A minibinder against a 2Fe-2S ferredoxin

Target, 2Fe-2S ferredoxin: MPKIVILPHQDLCPDGAVLEANSGETILDAALRNGIEIEHACEKSCACTTCHCIVREGFDSLPESSEQEDDMLDKAWGLEPESRLSCQARVTDEDLVVEIPRYTINHAREH

Starting binder: QLRFRDPRARREAANYLKFFQKIIARSRSARLRRRAREFMAEIYAAESAAEFYRFVERVRQHPAYLAMREFMRNTPPNQ

Backbone model:
């Protein structure tokens, strides 16, 4: 089973985490199943950026993002070349290292 | 126009070009904007996917690229 290493995140997993994922499962679903509550304000519909993550290792193993995902990512806080929406990125058979951004658009709206 | 045909490399190059274009459009630092333009030129100059991937390996540790990442992390998206 592929593993997802979640890098340390102060609010979600201060010491990081190692998840076992099922092939074809989204990064988001694997995280939620393991108690790592990544934001997903649009309920996984690819209509927001709150589930934004950065795939530090294994990016090339993921199925290509759709045009809809790319359009949404264009609006993400902290966009990087290896950014994905975790609700859309399906794990294949290779391990991943994933960083969850500290800030999302919802944090900006709180102010 | 990109000089290499590998579809995966071309898609990753497009991601880097988009990132650098955002730096050019949004950063008030002339130095960062110049470096972003230089990185884009290196991508367009790459003659093969292998050259492009060697560029990626170099740029990930480059101080200017790290500063661009920090800028993007600290600058809320324009809505």
């Amino acid at each position: 089973m592929p593993k997802i290493v979640i890098l340390p995140h102060q609010d979600l997993c201060p010491d990081g985490a190692v998840l076992e994922a099922n092939s074809g499962e989204t990064i988001l679903d694997a995280a939620l199943r393991n108690g790592i509550e990544i934001e997903h304000a649009c309920e996984k519909s690819c209509a927001c950026t709150t589930c934004h993550c950065i795939v530090r290792e294994g990016f090339d193993s993921l199925p290509e993002s759709s045009e809809q995902e790319d359009d949404m990512l264009d609006k993400a806080w902290g966009l990087e070349p290896e950014s994905r929406l975790s609700c859309q990125a399906r794990v294949t058979d290779e391990d991943l290292v994933v960083e969850i951004p500290r800030y999302t658009i919802n944090h900006a709206r709180e102010h | 126009q990109l000089r290499f045909r590998d579809p995966r490399a071309r898609r990753e190059a497009a991601n880097y070009l988009k990132f650098f274009q955002k730096i050019i459009a949004r950063s008030r630092s002339a130095r960062l904007r110049r470096r972003a333009r230089e990185f884009m030129a290196e991508i367009y100059a790459a003659e093969s996917a292998a050259e492009f991937y060697r560029f990626v390996e170099r740029v990930r540790q480059h101080p200017a690229y790290l500063a661009m990442r920090e800028f993007m992390r600290n600058t809320p998206p324009n809505q």

All structures and binding effects described here were computed, and would need confirmation by experiment.

1. Carrying P77->A, the modelled complex appeared far less stable than that of the starting design, the initial template. In a loop near the binder's C-terminus, P77 had rested against target K75, W77 and I105. With alanine, no reliable binding arrangement emerged. Proline offers both a nonpolar ring and a constrained backbone, and losing either could have mattered. The template was kept.

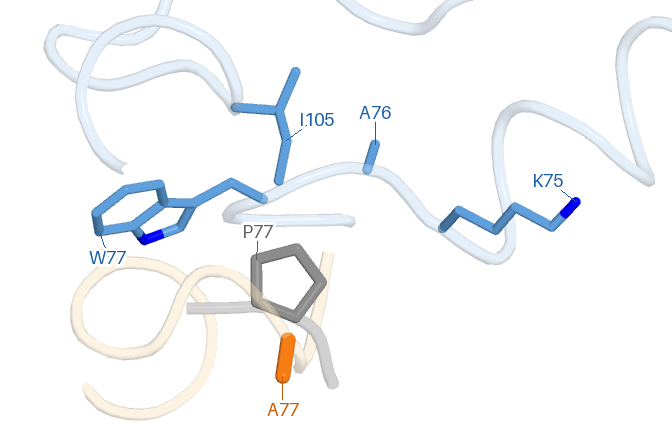
P77->A overlaid on the template's pose near target K75, A76, W77 and I105, with the old side chain gray, the new one orange and target residues blue. Dashes in these pictures mark polar contacts in a single prediction; the text follows the consensus of the predictions, so the two can differ.

2. For the Y53->R variant, binding was expected to be stronger than the template's. The tyrosine, in helix 3, had made no steady contact with the target, while the arginine just grazed target D60. Elsewhere, binder R60 gained a hydrogen bond to the backbone of target R56, and binder M72 settled against target L79. Positive charge near an acidic surface plausibly helped, although so light a contact hardly explained the gain alone. This variant became the template.

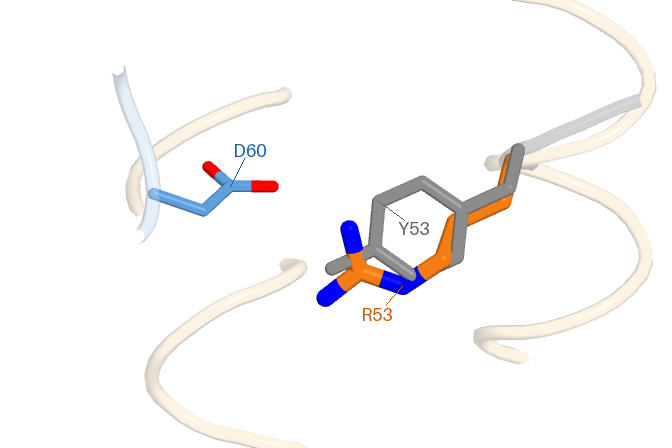
Y53->R shown with target D60.

3. The predicted effect of E12->Y on affinity was strongly beneficial. In helix 1, E12 had held a negative charge close to target D60. Tyrosine removed that pairing, lay against target F59, D60 and E82, and hydrogen-bonded to E82. Binder Y16 also gained packing with target E82, although binder R8 lost its packing with target D60 and binder R60 its new backbone hydrogen bond. Relief of repulsion and added aromatic surface probably both contributed. The variant, carrying R53 and Y12, became the template.

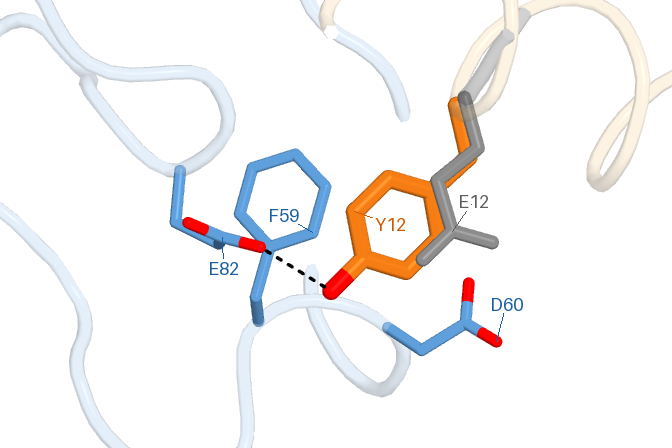
E12->Y shown with target F59, D60 and E82.

4. Y16->D was flagged for a large predicted loss of affinity. One turn along helix 1 from Y12, Y16 had covered target P81 and E82 and hydrogen-bonded to the latter. The aspartate variant could not be placed on the target with confidence. The likely cost was twofold: an aromatic ring was gone, and a carboxylate stood where it would face another. The edit was discarded.

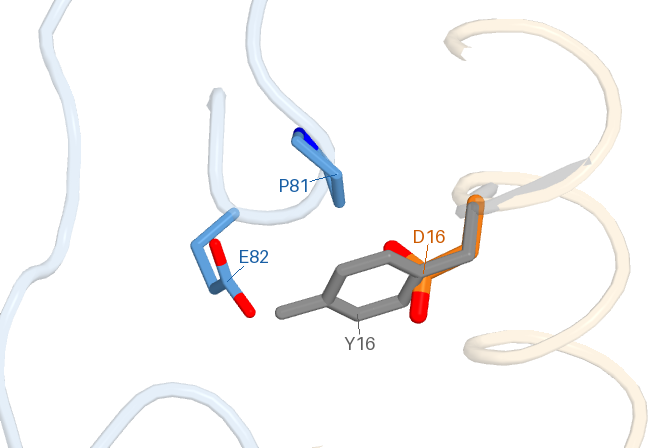
Y16->D overlaid on the template's pose near target P81 and E82.

5. With N15->D engineered into it, the binder was predicted to be a far looser partner. N15, in helix 1, had touched target P81 and hydrogen-bonded to its backbone; the variant had no dependable bound structure. Aspartate has nearly the shape of asparagine but cannot donate a hydrogen bond to a carbonyl, so the loss of that donor, along with the added negative charge, was the probable cause. N15 was retained.

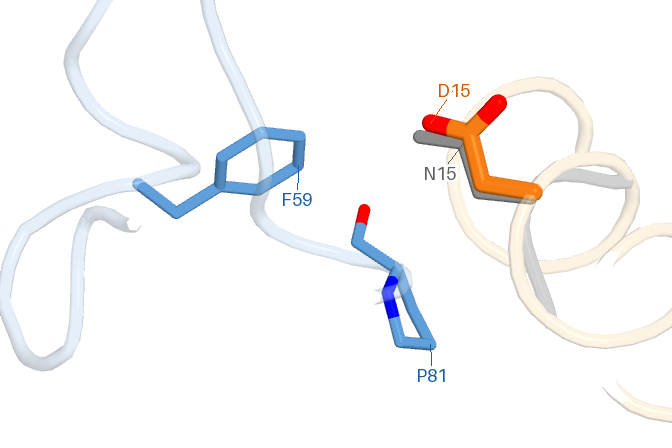
N15->D overlaid on the template's pose near target F59 and P81.

6. Computed affinity following F19->H turned out much lower than the template's. From helix 1, phenylalanine had spanned target E80 and P81, whereas histidine reached only P81. Binder R8 and R11 also lost interactions with target L62 and E64, although binder R8 gained packing with target D60, and binder R73 with target Y103. The smaller, more polar ring may have seated the helix less well. The template stood.

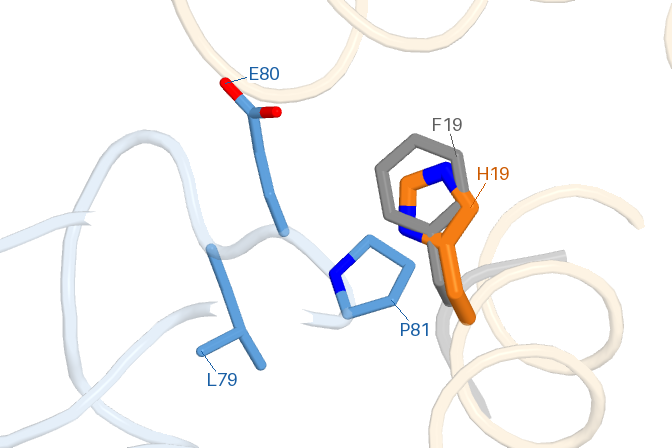
F19->H shown with target L79, E80 and P81.

7. Carrying K18->S, the modelled complex appeared less stable than the template's. K18, in helix 1, had formed a salt bridge with target D74, while serine made no lasting contact. Binder K22 also lost its hydrogen bond to the backbone of that aspartate. Serine presumably lacked both the reach and the charge to engage it, and the edit was dropped.

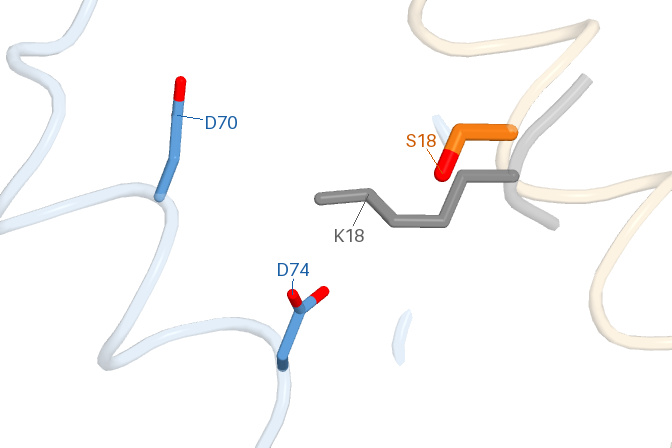
K18->S shown with target D70 and D74.

8. For the Y12->W variant, binding was expected to be on par with the template's. Tryptophan reproduced the tyrosine's packing against target F59, D60 and E82 and its hydrogen bond to E82, although binder K22 lost its bond to the backbone of target D74. The site seemed to accept either aromatic hydrogen-bond donor. Y12 stayed in the template.

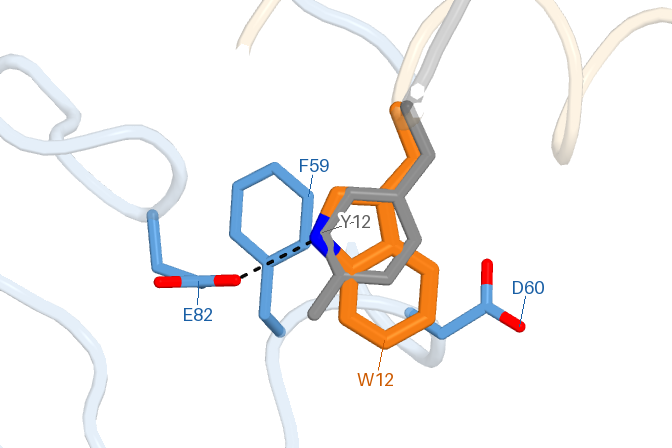
Y12->W shown with target F59, D60 and E82.

9. Essentially no effect on affinity was expected from P7->D. At this position, early in helix 1, proline and aspartate alike only brushed target E64. In contrast to binder positions 15 and 16, it probably lay too far toward the rim for a negative charge to matter. The edit was not carried forward.

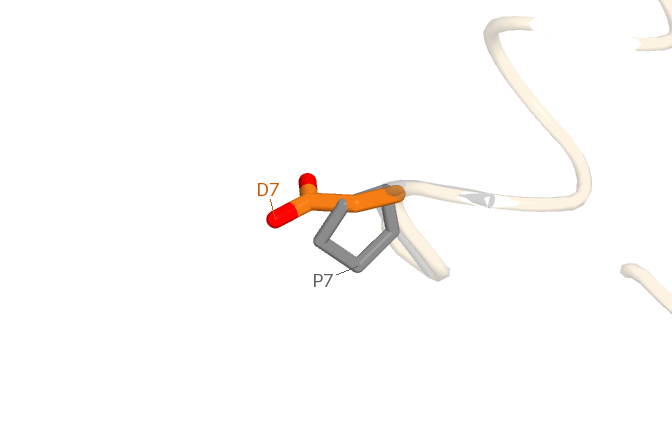
P7->D, with no target residue close enough to be drawn.

10. R73->H was flagged as making little difference to predicted affinity. In helix 4, R73 had hydrogen-bonded through its backbone to target W77 while holding its charge near target R56. Histidine kept the backbone bond, avoided the like-charge pairing, touched target G78 and hydrogen-bonded to target E80. Binder P77, however, lost contact with target K75. Gains and losses may have cancelled, and the template was unchanged.

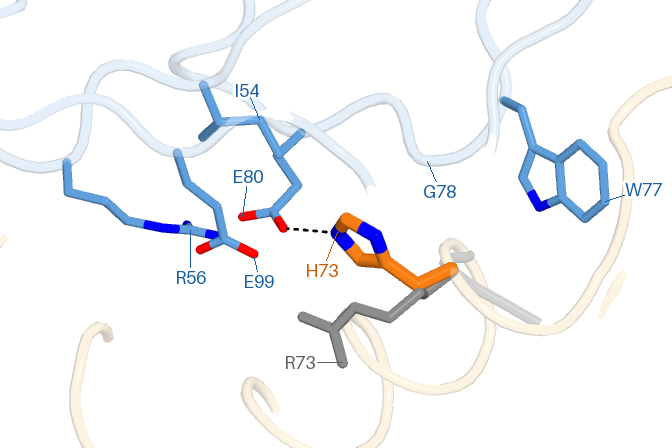
R73->H shown with target R56, W77, G78 and E80, among others.

11. With P7->L built in, the binder was predicted to be about as tight a partner as the template. Leucine, like proline, scarcely reached target E64. Binder R8 gained a salt bridge with that glutamate, without evident benefit. Tolerance of both an acidic and a hydrophobic residue suggested that position 7 contributed little to recognition. Proline was kept.

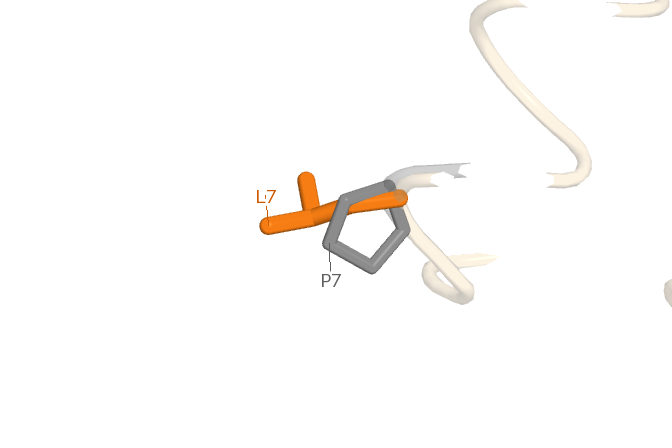
P7->L, with no target residue near enough to appear.

12. Computed affinity following A14->R turned out about the same. Although it lay in helix 1, position 14 made no steady target contact with either side chain, and binder Y16 lost its packing with target E82 at no apparent cost. Extra positive charge seemed insufficient when it found no partner. The edit was set aside.

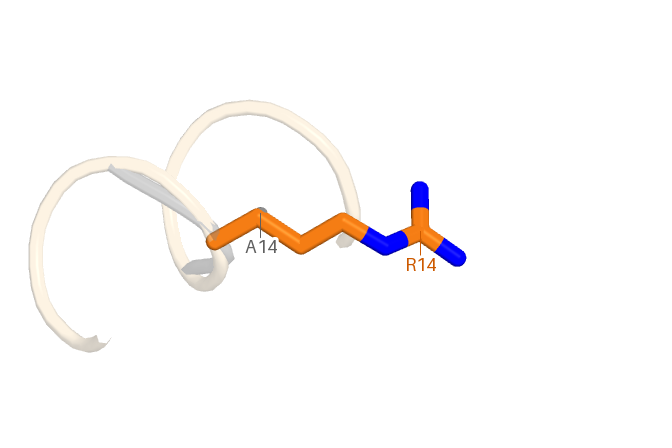
A14->R, with no target residue within drawing range.

13. Carrying R11->L, the modelled complex appeared less stable than the template's. From helix 1, R11 had formed salt bridges with target E64 and D70 and hydrogen bonds to the backbone and side chain of target S65. Leucine preserved only the packing against E64. The arginine's value therefore seemed to lie in its charged, hydrogen-bonding tip, and R11 was retained.

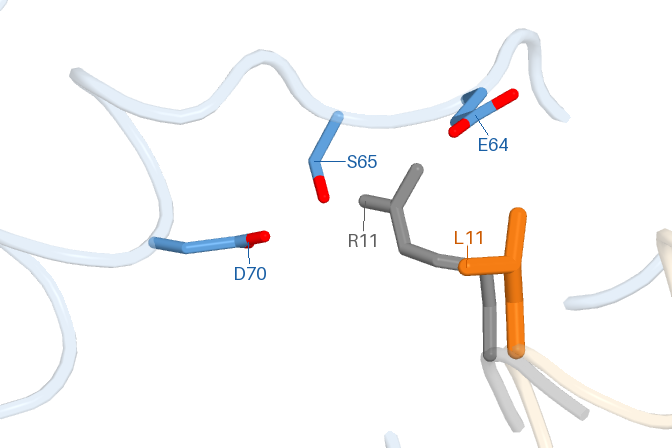
R11->L shown with target E64, S65 and D70.

14. For the P76->V variant, binding was expected to be far weaker than the template's. Both residues lay against target W77 from the binder's C-terminal loop, so the local contacts did not explain the result. Farther away, hydrogen bonds were lost from binder R11 to target S65 and from binder K22 to the backbone of target D74. Proline's rigidity may have helped position the loop. The edit was discarded.

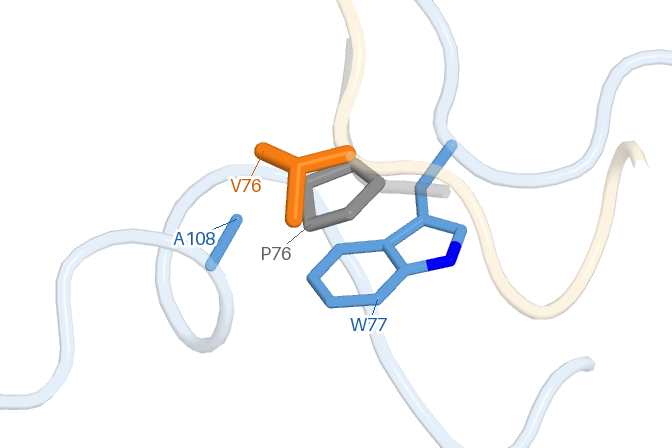
P76->V shown with target W77 and A108.

15. The predicted effect of P77->F on affinity was strongly detrimental. In the template, this loop proline contacted target K75 and W77. Phenylalanine lay against target D74 and K75 instead, and binder K22 lost its hydrogen bond to the D74 backbone. Since both a smaller and a larger nonpolar residue fared badly, proline's particular shape or stiffness probably mattered more than bulk. P77 was kept.

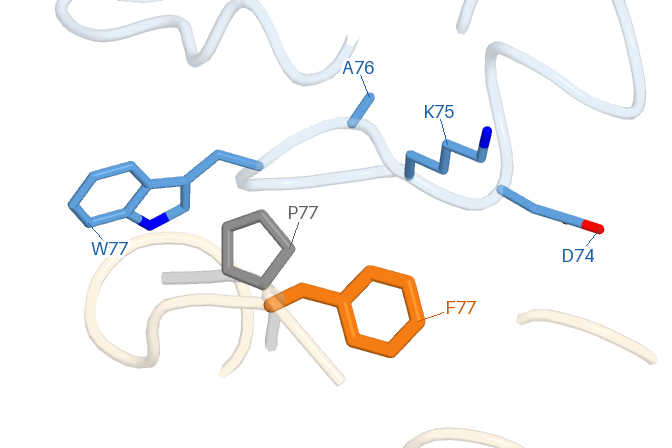
P77->F shown with target D74, K75, A76 and W77.

16. Computed affinity following Y12->V turned out lower. Valine still touched target F59 but gave up the packing with target D60 and E82 and the hydrogen bond to E82. Contacts also shifted elsewhere: binder R8 moved from target L62 and E64 to pack against D60, binder R11 lost a hydrogen bond, and binder R60 and M72 gained polar contacts. Taken with the glutamate and tryptophan results, this suggested that the site rewarded a large, hydrogen-bonding ring beyond the mere absence of negative charge. The template stood.

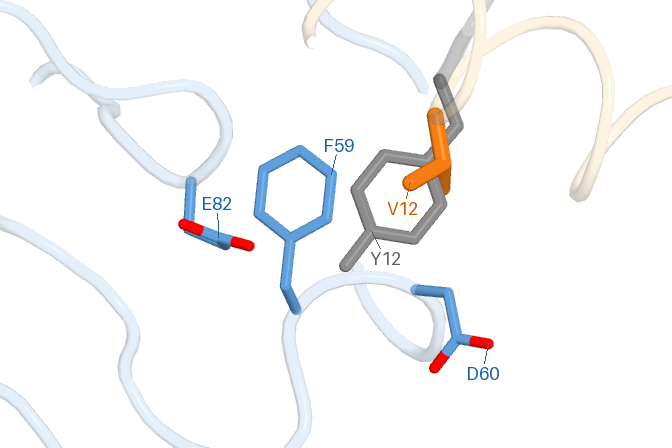
Y12->V shown with target F59, D60 and E82.

The best design was variant 3, which combined Y53->R with E12->Y and was predicted to bind far better than the starting binder, through a confidently modelled interface.

Final binder: QLRFRDPRARRYAANYLKFFQKIIARSRSARLRRRAREFMAEIYAAESAAEFRRFVERVRQHPAYLAMREFMRNTPPNQ

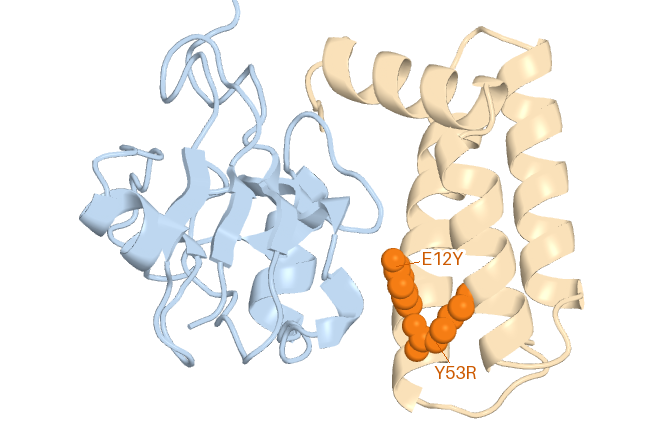
The final complex, with the target pale blue, the binder pale orange and the side chains from E12->Y and Y53->R as orange spheres.

The predictions favored an interface carried largely by helix 1, with uncharged side chains over the target's E80–E82 loop and the nearby F59 and D60. Binder position 12 did best with an aromatic hydrogen-bond donor, either tyrosine or tryptophan. Binder N15 supplied an amide for the backbone of target P81, while binder Y16 and F19 laid aromatic rings against that proline.

Around this core, the predictions favored long, basic side chains with acidic partners: binder R11 with target E64 and D70, binder K18 with target D74, and binder R53, which formed a salt bridge with target D60 in the final model. They also favored prolines at binder positions 76 and 77, against target W77. Binder positions 7, 14 and 73 tolerated the edits tried without benefit. The features to avoid in the binder, on these predictions, were acidic residues at 12, 15 or 16, a small side chain at 12, a more polar ring at 19, loss of the basic residues at 11 or 18, and replacement of either loop proline.